Target, a cyclophilin-like domain-containing protein from Sphingomonas oleivorans: MTMNIIVDGTPVKAVLEDNPTSRDFVALLPMTVQFEDFAGREKISHLAPRRLSTEGRTTDYAANVWDITYYVPWGNIAIFYKGYEPSRDLIKMGRIVSGQQALMRSGSFSARIERAD

Starting design, a minibinder of 94 residues: MTKEERRELHKIMLEALKEYKKIEEKKENDDNYKLLRPKKTAESLIKYIARQLKENEPEESEEKIIELAEEFFNTKSKEALEELIKEVEKYLNQ

This is the structural model for those sequences.
């Protein structure tokens, strides 16, 4: 499964894992979301009150740079552009494969997310 | 936005506010991202919810909640946090 995160018309291409969390997310597409920079380490987007399946259990998982993850406690998307320590609170959804520089803007920004299948 | 979605956002806001308060009361000084992230994530979620309510034709009963959330973000005062918790609890108890 592939998707594009489109920031001001610039596509960021991502490949998704085949798991219950990612399938639930793809079922919401297309959608417009807000991203914000989080602590100089992540870009996050809130989905509340929507929740994705967490049935695809995660044992301690350390996010790699440009992984796309789901933060279970609050149900937000987190894209790490710096590594993170192992956590049971993250489910890997996929990773960015190209165009990631479009995400490196200050402040909050809007993005369109679409299936790129 | 449905009435049910609105109520769920308030439940989530209350959970996030209480978690923020709990972490703040520990008064731990940390620069470790793993320890900082839960507090910062809760704060970000509270801000997102307040924005969702404000942008989606807020109910009269929500106007005070939105005002207190803005005051909390501008001041980070313990008083603003506690007043905001009380107003959200009031909304949920109707």
């Amino acid at each position: 499964m592939t998707m594009n995160i489109i920031v001001d018309g610039t596509p960021v291409k991502a490949v998704l894992e085949d798991n219950p969390t990612s399938r639930d997310f793809v079922a919401l597409l297309p959608m417009t979301v807000q991203f914000e920079d989080f602590a100089g380490r992540e870009k996050i987007s809130h989905l509340a009150p929507r929740r994705l399946s967490t049935e695809g259990r995660t044992t301690d998982y350390a996010a790699n740079v440009w992984d796309i993850t789901y933060y279970v406690p609050w149900g937000n998307i987190a894209i790490f552009y710096k590594g993170y320590e192992p956590s049971r609170d993250l489910i890997k959804m996929g990773r960015i494969v190209s165009g990631q520089q479009a995400l490196m803007r200050s402040g909050s920004f809007s993005a369109r997310i679409e299936r790129a299948d | 936005m449905t009435k049910e979605e609105r109520r769920e956002l308030h439940k989530i806001m209350l959970e996030a506010l209480k978690e923020y308060k709990k972490i703040e009361e520990k008064k731990e000084n940390d620069d470790n991202y793993k320890l900082l992230r839960p507090k910062k994530t809760a704060e970000s979620l509270i801000k997102y919810i307040a924005r969702q309510l404000k942008e989606n034709e807020p109910e009269e009963s929500e106007e005070k909640i939105i005002e207190l959330a803005e005051e909390f973000f501008n001041t980070k005062s313990k008083e603003a946090l506690e007043e905001l918790i009380k107003e959200v609890e009031k909304y949920l108890n109707q």

The site on the target comprised strand residues Glu36, Phe38, Arg41, Glu42, Ile44, Tyr71, Ala78 and Phe80, together with loop residues Ala39, His46, Leu47, Ala48, Pro49, Arg51, Trp74, Tyr84, Glu85 and Pro86. The starting design covered it with two helices. The first lay against the target's Ala48, Pro49 and Trp74, while the second ran from Tyr84 and Glu42, past Phe38 and Tyr71, to His46 and Ala48. All structures and outcomes described here came from computation, and no affinity was measured. Each candidate carried one mutation and was compared with the running best, initially the starting design.

The first candidate had phenylalanine in place of Arg37, on the binder's second helix, and was predicted to bind worse. The arginine had formed a salt bridge with the target's Glu42 and rested against Phe38, Tyr71 and Tyr84. The phenyl ring reached only Phe38 and Glu42, and the binder's Tyr33 and Lys34 also lost their hydrogen bonds to the target. Leaving a carboxylate without its positive partner probably cost more than an aromatic ring could repay.

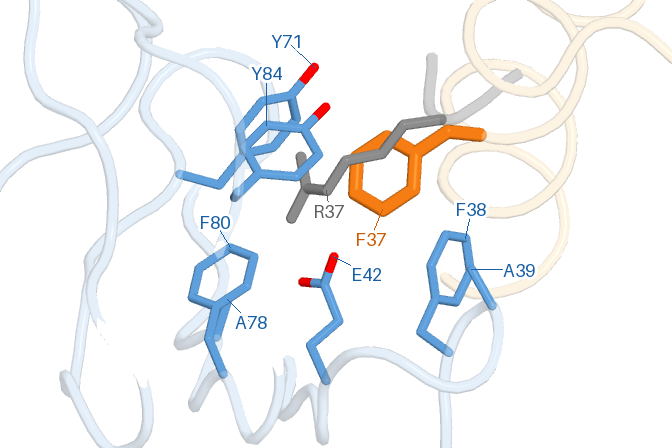
Phenylalanine in place of Arg37 near target Phe38, Glu42, Tyr71 and Tyr84, with the old side chain gray, the new one orange and the target's residues blue. The close-ups each come from a single predicted structure, whose polar contacts are dashed; the text counts only contacts that most of the models share.

With phenylalanine in place of Leu45, further along the same helix, the modelled interface deteriorated severely. The leucine had sat against the target's His46 and Trp74. The mutant could not be placed on the target with confidence, so its contacts could not be interpreted, although a larger, rigid side chain may simply not have fitted between those rings.

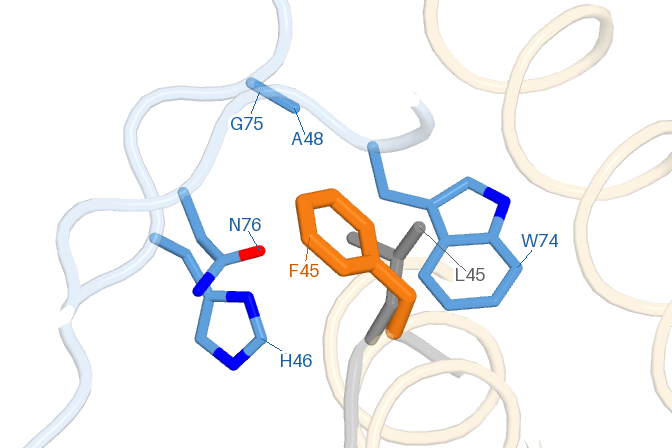
Phenylalanine in place of Leu45, with target His46, Ala48 and Trp74.

Aspartate in place of Glu8, on the binder's first helix, was predicted to be neutral. The glutamate had leaned on the target's Pro49, which the shorter aspartate only grazed. That contact seemed to contribute little, and the starting design remained the running best.

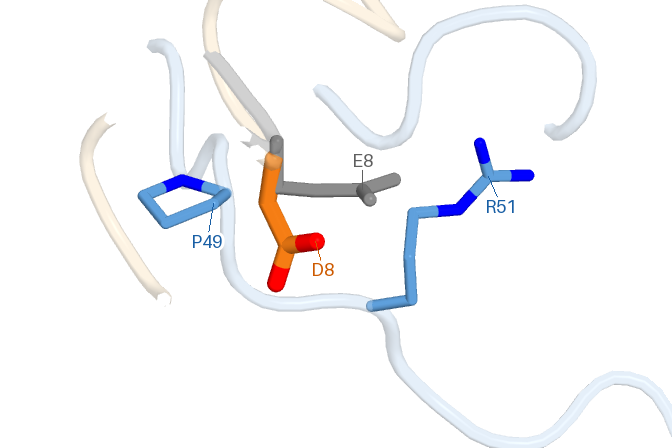
Aspartate in place of Glu8, with target Pro49 and Arg51.

Tyrosine in place of Ser44, on the second helix, was computed to be highly unfavorable. The small serine had made hydrogen bonds to the target's Glu36 and His46. Tyrosine lost both and lay against Phe38 instead, while a backbone hydrogen bond appeared between the binder's Pro38 and the target's Trp74. Although both side chains bear a hydroxyl, tyrosine presumably held it too far from the helix to serve the same partners.

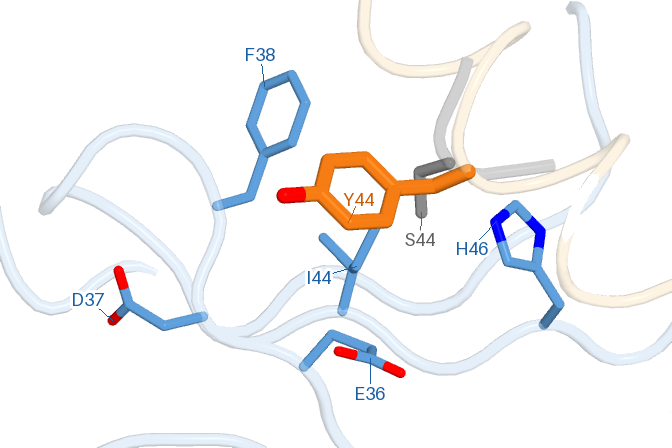
Tyrosine in place of Ser44, with target Glu36, Phe38 and His46.

The candidate with methionine in place of Ile12, on the first helix, was predicted to bind better. Isoleucine had touched only the target's Pro49, whereas methionine reached Ala48 as well. Elsewhere, the binder's Thr41 gained contact with the target's Phe38 and exchanged its packing against Trp74 for a hydrogen bond. A longer, unbranched side chain plausibly followed the nonpolar loop surface more closely. This candidate became the running best.

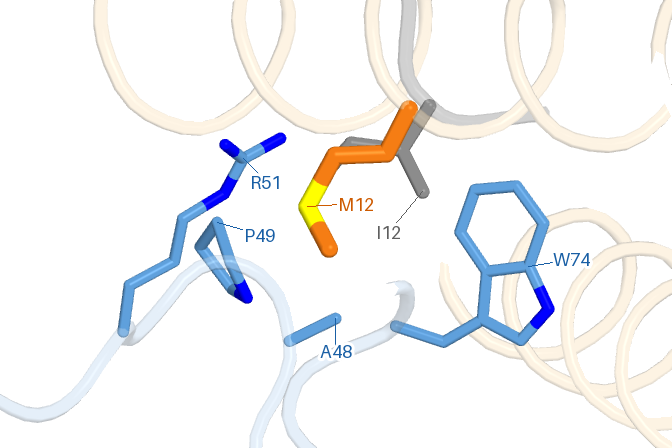
Methionine in place of Ile12, with target Ala48, Pro49, Arg51 and Trp74.

Leucine in place of Lys40, on the second helix, was computed to be favorable. Both side chains lay against the target's Phe38, a ring that the binder's Ser44 now also touched and its Tyr33 no longer did. The lysine had made no salt bridge there, so leucine probably offered a better nonpolar partner without sacrificing a useful charge. The mutation was carried forward alongside Met12.

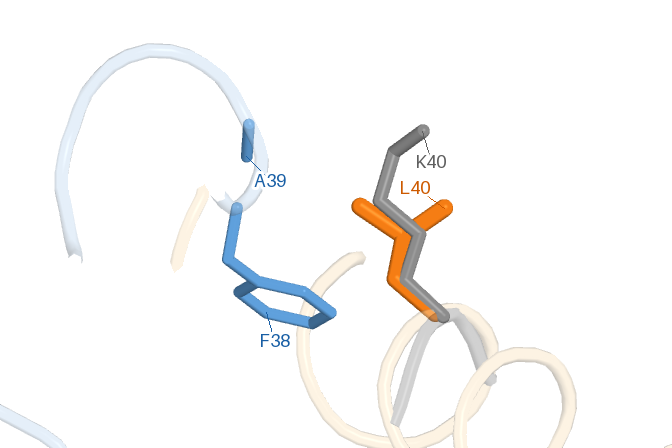
Leucine in place of Lys40, with target Phe38 and Ala39.

Tryptophan in place of Tyr48, also on the second helix, was predicted to be neutral and was not retained. The tyrosine had covered the target's His46 and Ala48 and made a hydrogen bond to the Ala48 backbone. Tryptophan kept the packing without the bond, suggesting either that the bond mattered little or that the larger ring compensated.

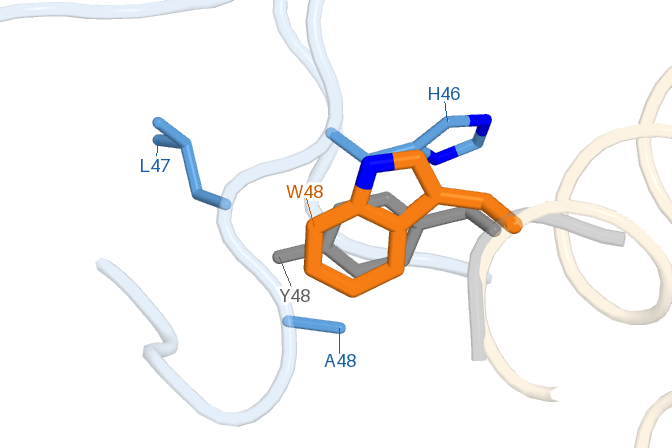
Tryptophan in place of Tyr48, with target His46, Leu47 and Ala48.

A candidate with leucine in place of Arg37 was predicted to bind much worse. In the running best, the arginine lay against the target's Glu42 and Tyr84 and maintained its salt bridge with the former. Leucine touched Phe38 and Tyr84 but could not pair with the acid. An aromatic and an aliphatic replacement had now both been unfavorable, pointing to the charge as the important feature despite the aromatic surroundings.

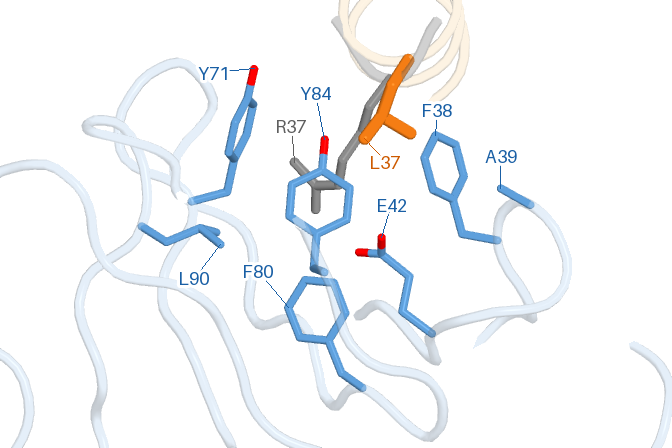
Leucine in place of Arg37, with target Phe38, Glu42, Tyr71 and Tyr84.

When proline was put in place of Ala42, within the second helix, the modelled interface deteriorated sharply. Proline touched the target's Trp74 as alanine had, but the binder shifted on the site. Its Tyr33 lost contact with the target's Ala39 and Arg41 and its hydrogen bond to Glu42, losses that a new salt bridge from binder Glu8 to target Arg51 did not offset. Proline lacks the amide hydrogen needed for helical hydrogen bonding and probably distorted the helix.

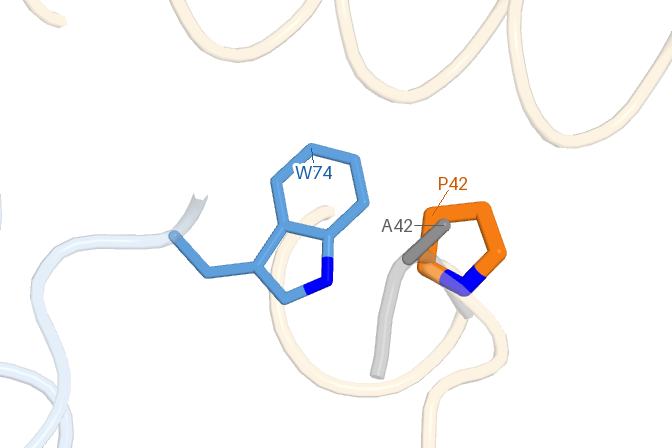
Proline in place of Ala42, with target Trp74.

Valine in place of Thr41, on the second helix, was computed to be neither favorable nor unfavorable. The threonine had contacted the target's Phe38 and Tyr71 and made a hydrogen bond to Trp74. The similarly shaped valine packed against all three rings, while the binder's Ala42 lost contact with Trp74. The hydroxyl therefore appeared dispensable, and the running best was unchanged.

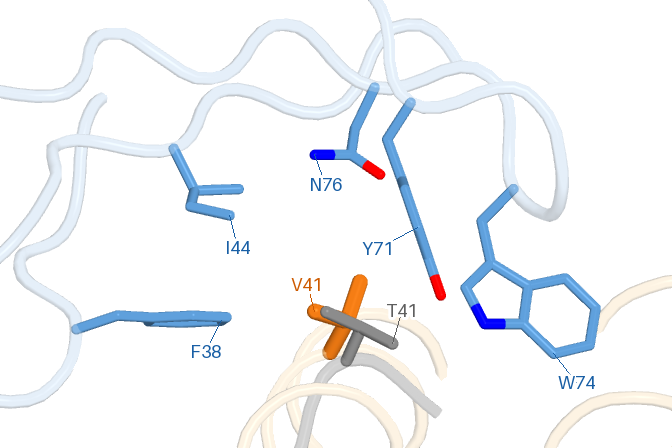
Valine in place of Thr41, with target Phe38, Tyr71 and Trp74.

Methionine in place of Leu9, on the first helix, was predicted to be neutral. Each side chain rested on the target's Ala48 and Pro49. Unlike the methionine at binder position 12, this one reached no additional residue, which may explain the lack of benefit. Leucine was kept.

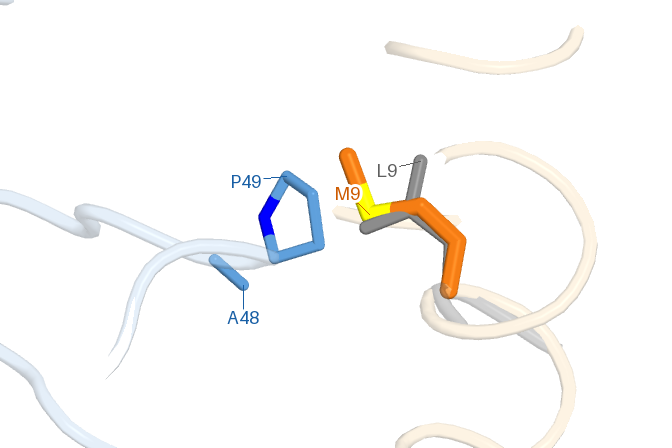
Methionine in place of Leu9, with target Ala48 and Pro49.

With phenylalanine in place of Tyr48, the candidate was predicted to bind about as well as the running best, which it did not replace. Removing the hydroxyl abolished the hydrogen bond to the backbone of the target's Ala48, but the ring still covered His46 and Ala48. Together with the tryptophan result, this suggested that the aromatic surface did most of the work.

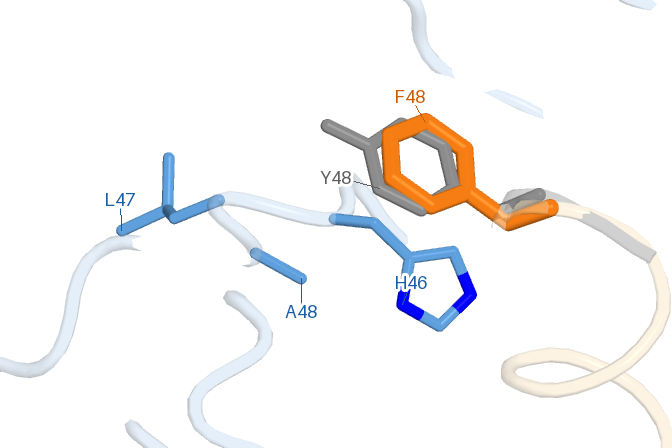
Phenylalanine in place of Tyr48, with target His46, Leu47 and Ala48.

Glutamine in place of Tyr48 was predicted to be strongly deleterious. It retained contact with the target's His46 but lost both the packing and the hydrogen bond at Ala48. The binder's Gln52 took up a bond to that backbone, while its Ser44 parted from the target's Phe38. A substitute hydrogen bond apparently could not make up for the broad, flat surface that all three aromatic side chains had provided.

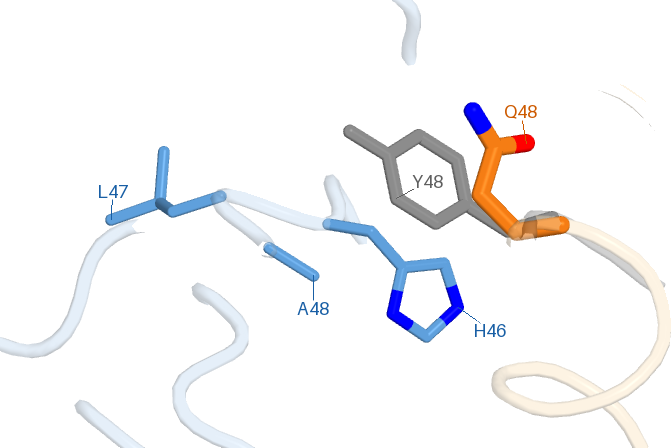
Glutamine in place of Tyr48, with target His46, Leu47 and Ala48.

Lysine in place of Glu8 left the modelled interface essentially as good as before and was not carried forward. The lysine lay against the target's Pro49 just as the glutamate had. Since neither shortening the side chain nor reversing its charge had mattered, this position was probably peripheral to the interface.

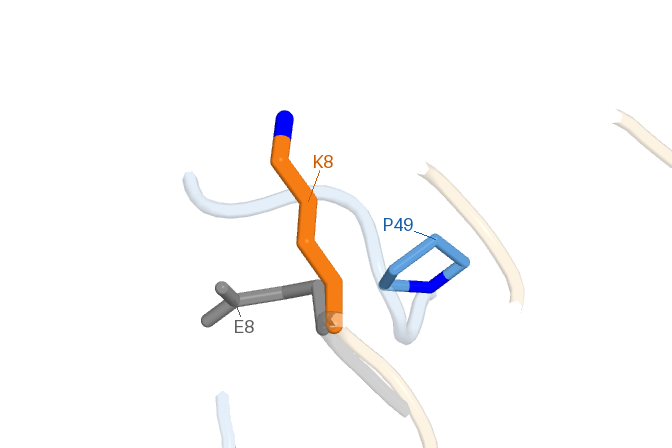
Lysine in place of Glu8, with target Pro49.

Valine in place of Leu45 was predicted to be neutral, so the running best again stood. The smaller side chain still touched the target's His46 and Trp74, although the binder's Glu8 and Ala42 lost their contacts with Pro49 and Trp74, respectively. Set beside the phenylalanine result, this suggested a space that tolerated a smaller aliphatic group much more readily than a bulky ring.

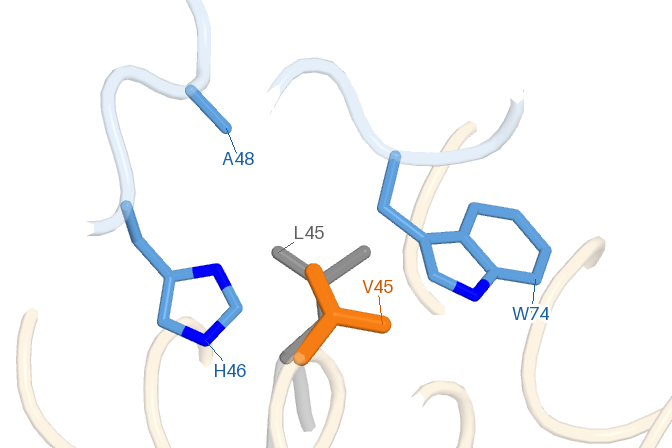
Valine in place of Leu45, with target His46, Ala48 and Trp74.

Glycine in place of Leu9 was computed to be unfavorable. Leucine had covered the target's Ala48 and Pro49, whereas glycine scarcely reached Pro49. The loss of nonpolar surface, which methionine had preserved, was the likely cause, and glycine's poor helix propensity may have added to it.

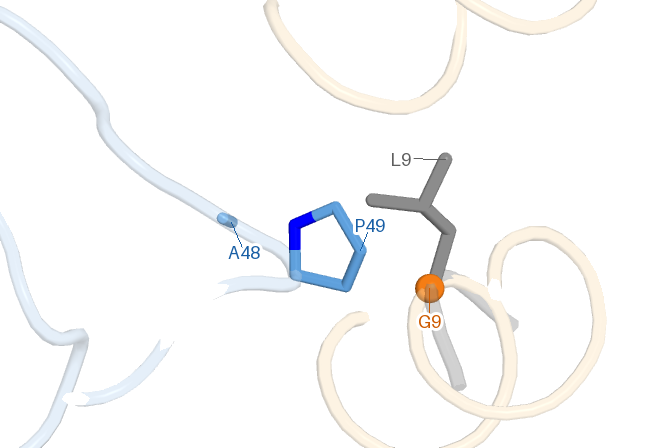
Glycine in place of Leu9, with target Ala48 and Pro49.

Alanine in place of Thr41 was predicted to be beneficial. Of the threonine's partners on the target, it kept Tyr71 and gave up both Phe38 and the hydrogen bond to Trp74, while the binder's Arg37 regained contact with Phe38. The contacts alone did not clearly explain the gain. Threonine and valine, which had performed alike, both branch at the beta carbon, so alanine may have eased crowding among the rings or better suited the helix. This candidate became the running best.

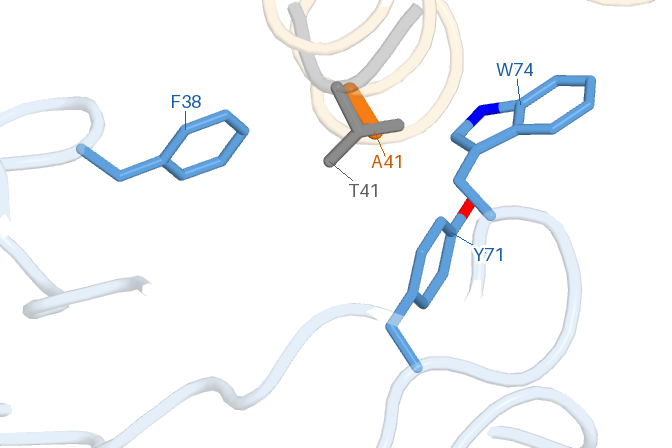
Alanine in place of Thr41, with target Phe38, Tyr71 and Trp74.

The best design overall thus combined methionine in place of Ile12, leucine in place of Lys40 and alanine in place of Thr41. It was predicted to bind far better than the starting design, and its interface was modelled with confidence.

Final design: MTKEERRELHKMMLEALKEYKKIEEKKENDDNYKLLRPKLAAESLIKYIARQLKENEPEESEEKIIELAEEFFNTKSKEALEELIKEVEKYLNQ

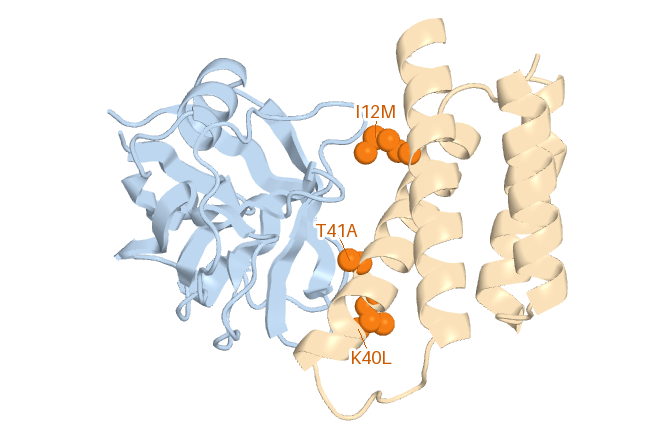
The whole final complex, with the target pale blue, the binder pale orange and the side chains that differ from the start as orange spheres.

Taken together, the predictions favored a mostly nonpolar interface secured by polar side chains at binder positions 37 and 44. They favored arginine at 37, paired with the target's Glu42, and the small serine at 44, bonded to Glu36 and His46. Along the rest of the second helix they favored leucine at 40 against the target's Phe38, alanine at 41 against Tyr71, leucine or valine at 45 against His46 and Trp74, and any of three aromatic side chains at 48 over His46 and Ala48. On the first helix, the target's Ala48 and Pro49 were best covered by leucine or methionine at binder position 9 and methionine at 12, while position 8 accepted either charge. The changes to avoid, according to the same predictions, were nonpolar replacements at binder position 37, bulky rings at 44 or 45, proline at 42, and the loss of packing surface at 9 or 48.